Designing a minibinder against an actinomycete PIN domain protein

The starting design was a helical minibinder of 92 residues that had no well-defined placement on its target, a PIN domain-containing protein from Actinomycetes. Nothing was tested at the bench, so all structures and binding effects here are a model's predictions.

Target: MTSEGCLLLTQMLAHRRSDLRVALTPKIEEEWERHATRTFMSWWASMESRGRINHEKDVRVADYRAAIEAVGDTGVRDLLLKDAHMVELALIQHYPVASQDDKQARHVAALAAKYALVGNVEWFNPVTAIGWIEWLDSGCDDHQLFALVS

Starting binder: NDEEDYKLIAIVIKLLEKADEMYKENSEEAEIIEEKLSSIVKSYLEKFQNRAKQLEEEGDEENEDELEKAKRFARRYRAILRWHKRIVKERQ

The predicted pose of the binder on its target:
């Protein structure tokens, strides 16, 4: 997640309904701790103190990892492995992904040919996508709107 | 319930931000406040590091959630110290 996308998401989450939460695993927390800016640390602490963070365990989805290992392009495979843990959490818990990395989204969507369930992962770019605030506020009821493969 | 621990983390971060804002007008007072806050952060970092070490030495499976929690708080306090060091370096 880029610093611009991260900042936009934090501003929007601060204005949303109290039943919306951000999911973190130890792996995601380590990445956030390594790269946190001044403003991001304040937002993160505020979210935690208000009970808006779900602390999740790291998960693995063997079939998804196998699909990544089958990718022939080493550069693409390495990019997919770097963020695989976020997609795996989304697969297990059915959480949407907010990310500015449109190239990564395309690479993950392409894996649906090898592991079809990943096509159901909901993924949006918080900077460019239209309607994601309303979608989140409605409870993500339209499961096709941001599905990677629809 | 971890509510009180997370509230302390949020308070420490807010106070460090206020001290950093103060630095431009009175660097001596800001540095005194930052040193006191850093001392508190280091104390809690050691507390949770020692708690995690103790739980690891016990090796009890029913303590896995408490071990993960202790490690999480230790990481958070360590991150506050690293973040504060970055802020101080950027002033120079």
């Amino acid at each position: 997640m880029t610093s611009e996308g991260c900042l936009l998401l934090t501003q929007m989450l601060a204005h949303r309904r109290s039943d919306l939460r951000v999911a973190l695993t130890p792996k995601i927390e380590e990445e956030w701790e390594r790269h946190a800016t001044r403003t991001f640390m304040s937002w993160w602490a505020s979210m935690e103190s208000r009970g808006r963070i779900n602390h999740e365990k790291d998960v693995r989805v063997a079939d998804y990892r196998a699909a990544i290992e089958a990718v022939g392009d080493t550069g693409v495979r390495d990019l997919l492995l770097k963020d695989a843990h976020m997609v795996e959490l989304a697969l297990i818990q059915h959480y949407p992904v907010a990310s500015q990395d449109d190239k990564q989204a395309r690479h993950v969507a392409a894996l649906a040919a090898k592991y079809a369930l990943v096509g159901n992962v909901e993924w949006f770019n918080p900077v460019t996508a239209i309607g994601w605030i309303e979608w989140l506020d409605s409870g993500c009821d339209d499961h096709q709107l941001f599905a990677l493969v629809s | 319930n971890d509510e009180e621990d997370y509230k302390l983390i949020a308070i420490v971060i807010k106070l460090l931000e206020k001290a950093d804002e103060m630095y431009k007008e009175n660097s001596e007072e800001a540095e005194i406040i930052e040193e006191k806050l850093s001392s508190i952060v280091k104390s809690y970092l050691e507390k949770f590091q020692n708690r995690a070490k103790q739980l690891e030495e016990e090796g009890d499976e029913e303590n896995e959630d408490e071990l993960e929690k202790a490690k999480r708080f230790a990481r958070r306090y360590r991150a506050i110290l690293r973040w504060h060091k970055r802020i101080v370096k950027e002033r120079q």

The first mutant, K69->I with R76->F in the binder's helix 3, was predicted to boost binding. A clear pose emerged, with F76 against the target's M41, W44, A45 and E48, while I69 made no lasting contact. An aromatic ring suits that mostly nonpolar patch, so F76 was the likelier cause. Both edits were kept, making this the current lead.

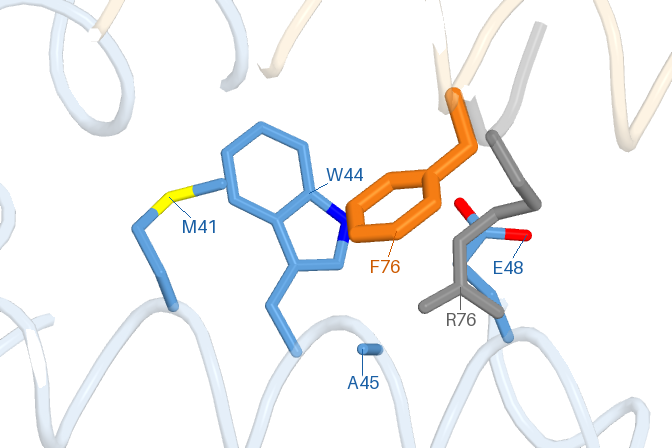
R76->F near target M41, W44, A45 and E48, with the old side chain gray, the new one orange and target residues blue. Each close-up shows one of several predicted models, with close polar atoms joined by dashes; the discussion ignores those that don't recur across predictions.

L16->M with R75->H had a strongly negative predicted effect. In helix 1, L16 had rested on the target's M41 and S42, and in helix 3, R75 had met target H55. The mutant had no reliable pose, perhaps because methionine is more flexible or histidine has less reach.

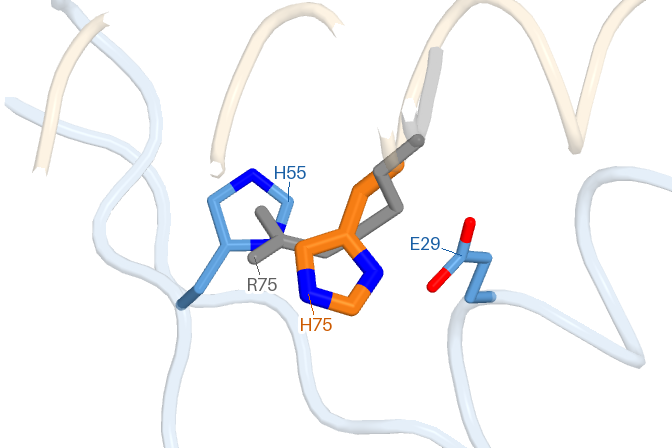
R75->H beside target E29 and H55.

Y6->F and E17->Q, both in helix 1, were predicted to diminish binding sharply. Y6 had leaned on target S49, and E17 had grazed target S42. Removing a hydroxyl and a charge left the placement uncertain, a larger effect than these modest contacts explained.

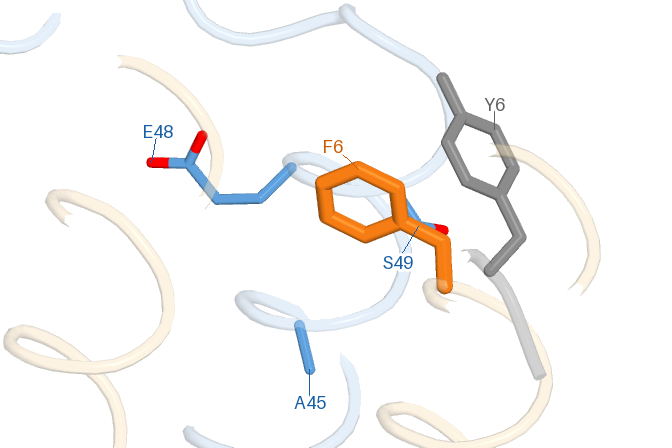
Y6->F overlaid on the earlier pose near target A45, E48 and S49.

For I9->G with R75->E, the predicted effect was very negative, and no dependable pose remained. Glycine removed the helix 1 side chain that had covered target A45 and S49, and it tends to loosen helices. Reversing the charge of R75, near target H55 and the acidic E29, may also have hurt.

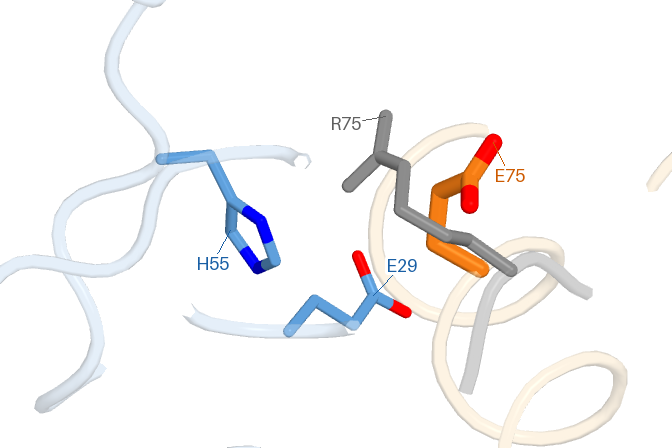
R75->E beside target E29 and H55.

Pairing E34->P with R72->V was predicted to diminish binding greatly. The binder's E34, in helix 2, had formed a salt bridge with target R38, while R72 in helix 3 had brushed target E48, G51 and H55. Proline removed the charge and could have disrupted its helix, possibly explaining why the pose dissolved.

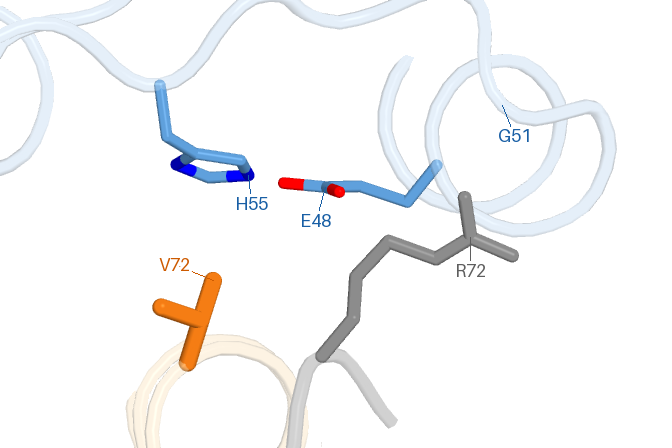
R72->V near target E48, G51 and H55.

A19->Q with E34->Y also had a large negative predicted effect, leaving no settled pose. A19 in helix 1 had made no persistent target contact. Tyrosine could not replace the ionic pairing of E34 with target R38, although glutamine might equally have crowded the binder's own core.

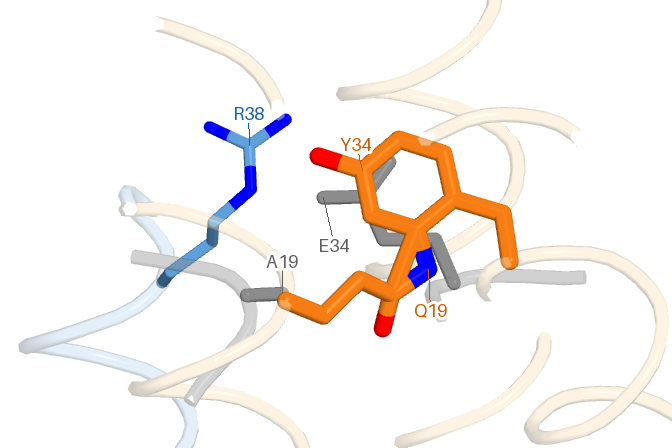
E34->Y and A19->Q overlaid on the earlier pose, with target R38.

R75->Y and R86->F together were predicted to diminish binding severely. R86 in helix 3 had hydrogen-bonded to the backbone of target E33, R34 and A36, which phenylalanine's ring cannot do. With the R75 contact to target H55 altered too, either edit could have unseated the binder.

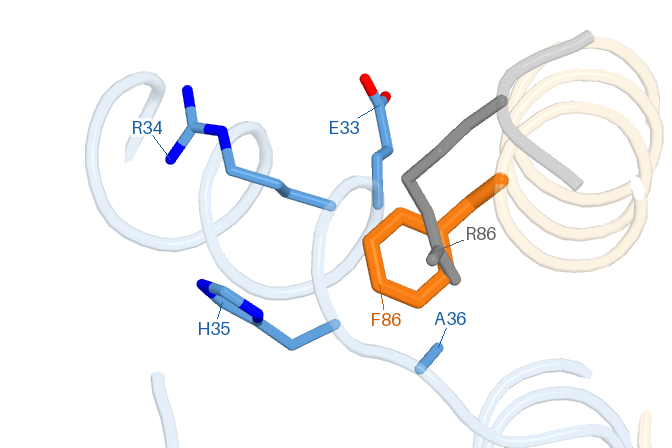
R86->F overlaid on the earlier pose near target E33, R34, H35 and A36.

The predicted effect of E34->K with F76->R was heavily negative. Lysine put a positive charge where the binder had paired with target R38, and arginine replaced the ring lying on target M41, W44, A45 and E48. As in the starting design, which also had R76, no clear pose formed.

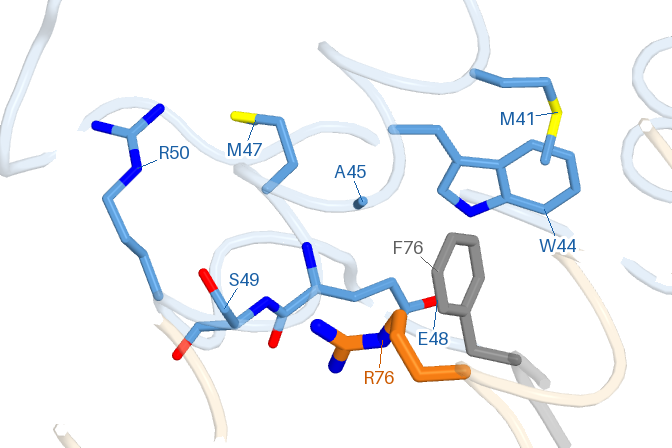
F76->R overlaid on the earlier pose near target M41, W44, A45 and E48.

Combining R72->H with R86->W was predicted to diminish binding substantially, and the placement became doubtful. R72 had only skimmed the target, so the likelier loss was the hydrogen bonding of R86 to the backbone around target R34, which a rigid indole would struggle to reproduce.

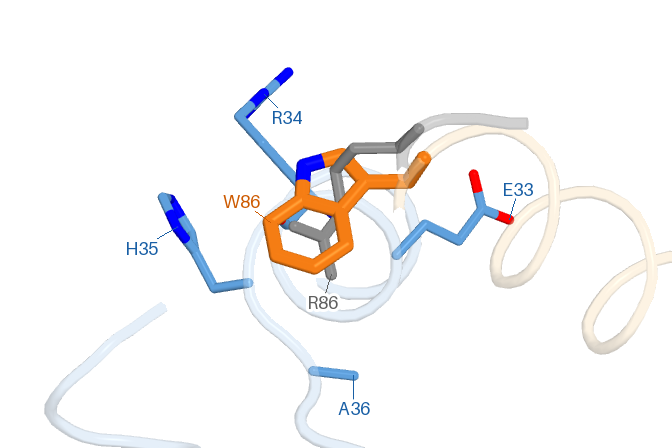
R86->W overlaid on the earlier pose near target E33, R34, H35 and A36.

With R82->N and E90->Q in helix 3, the predicted effect was about neutral. R82 had formed salt bridges with target E29 and E33, whereas N82 hydrogen-bonded to E33 and still lay against it. Position 90 made no stable contact either way, and binder D20 lost a hydrogen bond to target T39. A neutral donor seemed adequate at 82, but the current lead stayed unchanged.

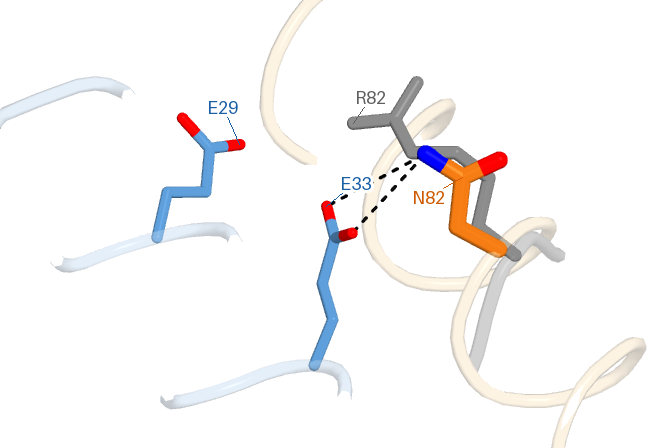
R82->N beside target E29 and E33.

Y6->S with L16->F was predicted to diminish binding markedly. Serine removed the ring that had met target S49, and phenylalanine added bulk where leucine had fitted against target M41 and S42. Either change to helix 1 might account for the loss of a defined pose.

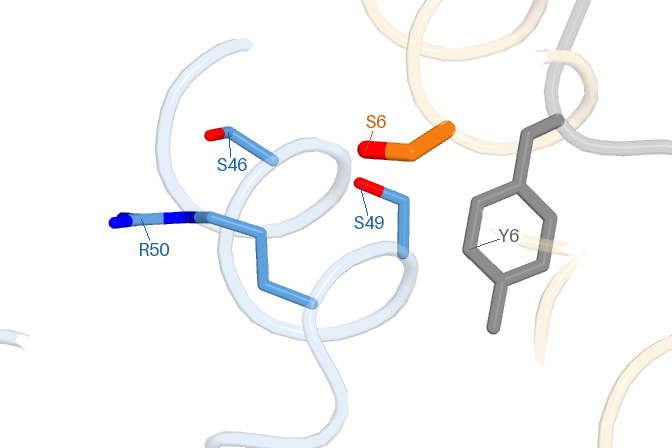
Y6->S overlaid on the earlier pose near target S46, S49 and R50.

I80->V and R82->M, both in helix 3, gave a deeply negative predicted effect and no trustworthy pose. Valine shortened the side chain touching target M41. Methionine, unlike arginine or asparagine, offered no hydrogen-bond donor to target E33, which may have mattered.

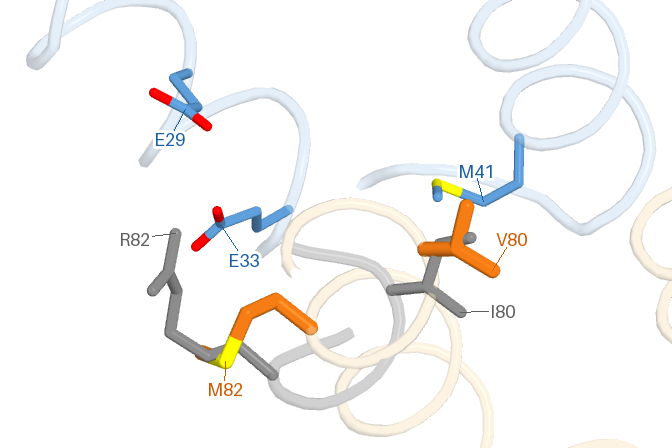
R82->M and I80->V overlaid on the earlier pose near target E29, E33 and M41.

E34->L with I80->M was predicted to diminish binding, though less drastically. Leucine gave up the salt bridge to target R38, and methionine changed the shape presented to target M41. The pose was again unresolved, and neither edit could be singled out.

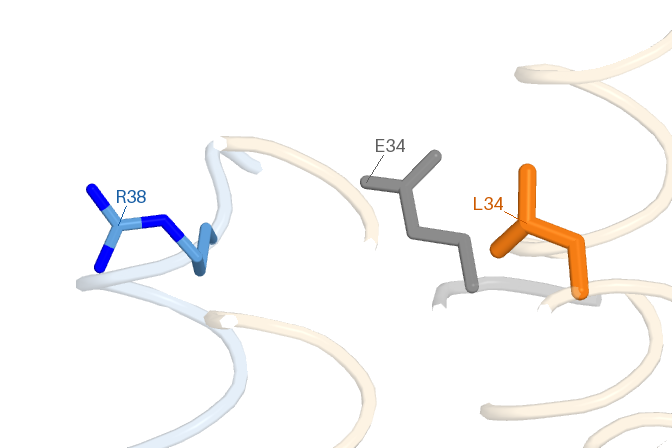
E34->L beside target R38.

For E34->D with R86->W, the predicted effect was negative, with no firm placement. Aspartate kept the charge but had less reach toward target R38, while tryptophan again replaced the arginine that bonded to the target's backbone. Keeping an acid at 34 was not enough in this pairing.

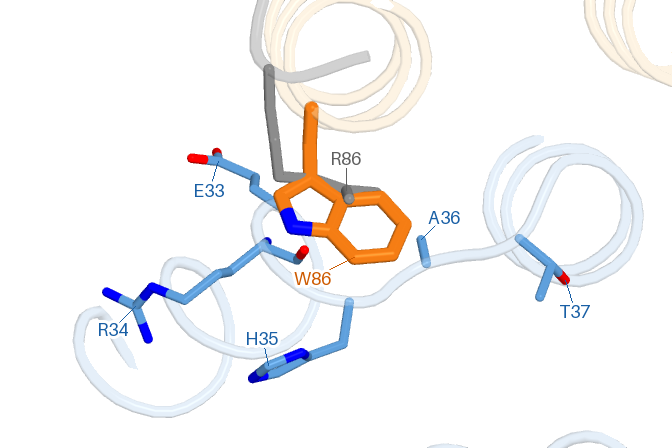
R86->W overlaid on the earlier pose near target residues E33 to T37.

A10->I in helix 1 and W83->F in helix 3 were predicted to boost binding greatly. A10 had lacked a consistent contact, whereas I10 reached target A45. F83 gave up tryptophan's hydrogen bond to the target's A36 backbone, stayed against R38 and M41, and added T37. The binder shifted: Y6 gained target A45 and E48, I13 traded A45 and S46 for R38, and I9 left S49. Adding bulk at one spot and trimming it at another perhaps seated the helices better. This mutant became the current lead.

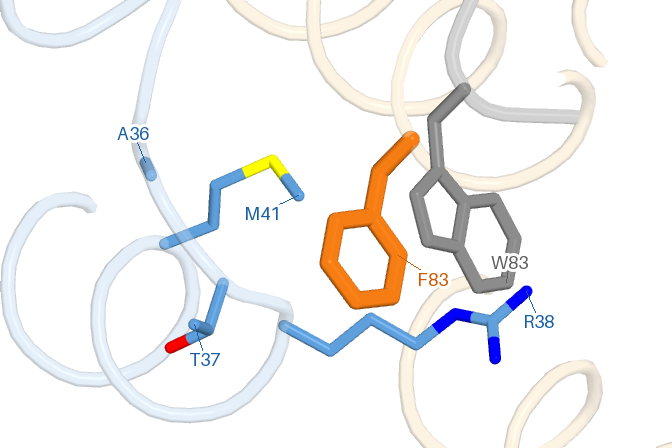
W83->F near target A36, T37, R38 and M41, with the old binder overlaid on the new pose.

Y6->T with I13->N, in helix 1, had a strongly negative predicted effect. Y6 had spanned target A45, E48 and S49, and I13 had lain against R38 and M41. Both replacements offered less nonpolar surface, a plausible reason why the pose did not hold.

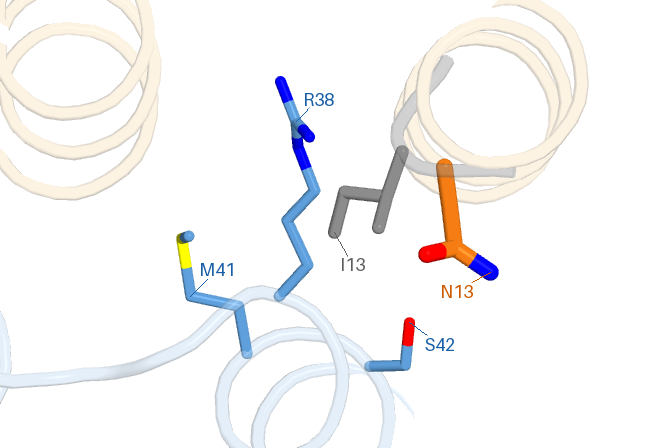
I13->N overlaid on the earlier pose near target R38, M41 and S42.

I13->Y with R82->A was predicted to diminish binding steeply, leaving the placement ambiguous. Tyrosine may have been too large for the space beside target R38 and M41. Alanine, meanwhile, could not keep R82's salt bridge to target E33 or reach as far toward target R34.

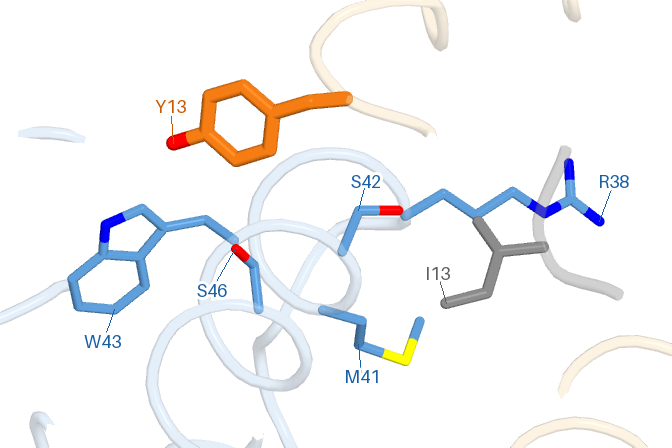
I13->Y overlaid on the earlier pose near target R38, M41 and S42.

The predicted effect of I13->L with R86->E was positive. L13 kept target R38 and M41 and added S42, suggesting a better fit. R86 had already lost its contacts in the shifted pose, and E86 made none, which probably explained why this position now tolerated change. Binder R72 gained a salt bridge to target E29, and R75 met E30. In exchange, D20 lost its salt bridge to target R38, F76 left E48, and A79 left E33. Both edits were kept.

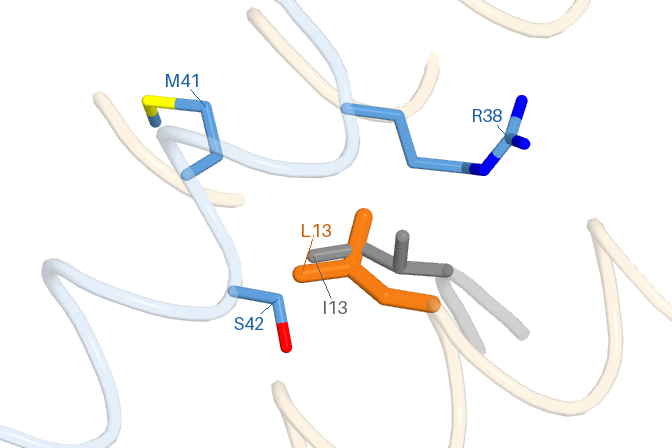
I13->L beside target R38, M41 and S42.

That mutant was the best of the run, carrying A10->I, I13->L, K69->I, R76->F, W83->F and R86->E. It had a confidently modelled interface and was predicted to bind far better than the start.

Final binder: NDEEDYKLIIIVLKLLEKADEMYKENSEEAEIIEEKLSSIVKSYLEKFQNRAKQLEEEGDEENEDELEIAKRFARFYRAILRFHKEIVKERQ

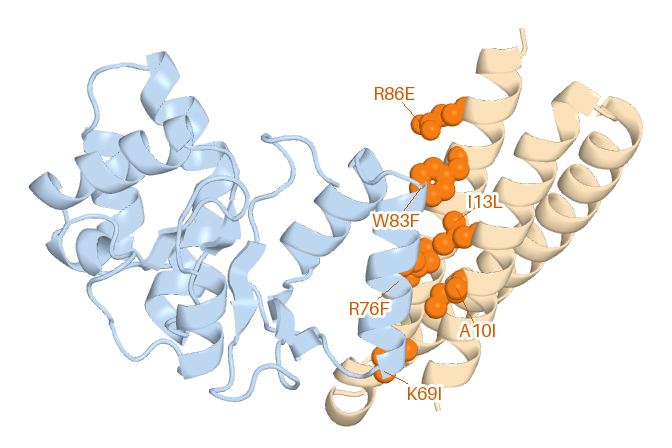
The final complex, with the target pale blue, the binder pale orange and side chains that differ from the start as orange spheres.

The predictions favored a nonpolar face laid along the target's helix from R38 to S49, centered on M41 and A45. On the binder, that meant phenylalanines at 76 and 83, medium-sized aliphatic residues at 10 and 13, and tyrosine at 6, with A79 close to target M41. Alongside, they favored positive charge: binder R72, R75 and R78 formed salt bridges among target E29, E33 and E48, while R82 hydrogen-bonded to the backbone of target E33 and A36. Binder E64 paired with target K57.

The models disfavored mutants with arginine at 76, asparagine or tyrosine at 13, a nonpolar residue at 82, or any tested replacement of Y6 or R75. Those replacing L16, E34 or I80 also fared poorly in the earlier pose, although none of these residues contacted the target in the end. Because every edit came paired, these preferences remained inferences, and as R86 showed, they could change when the binder moved.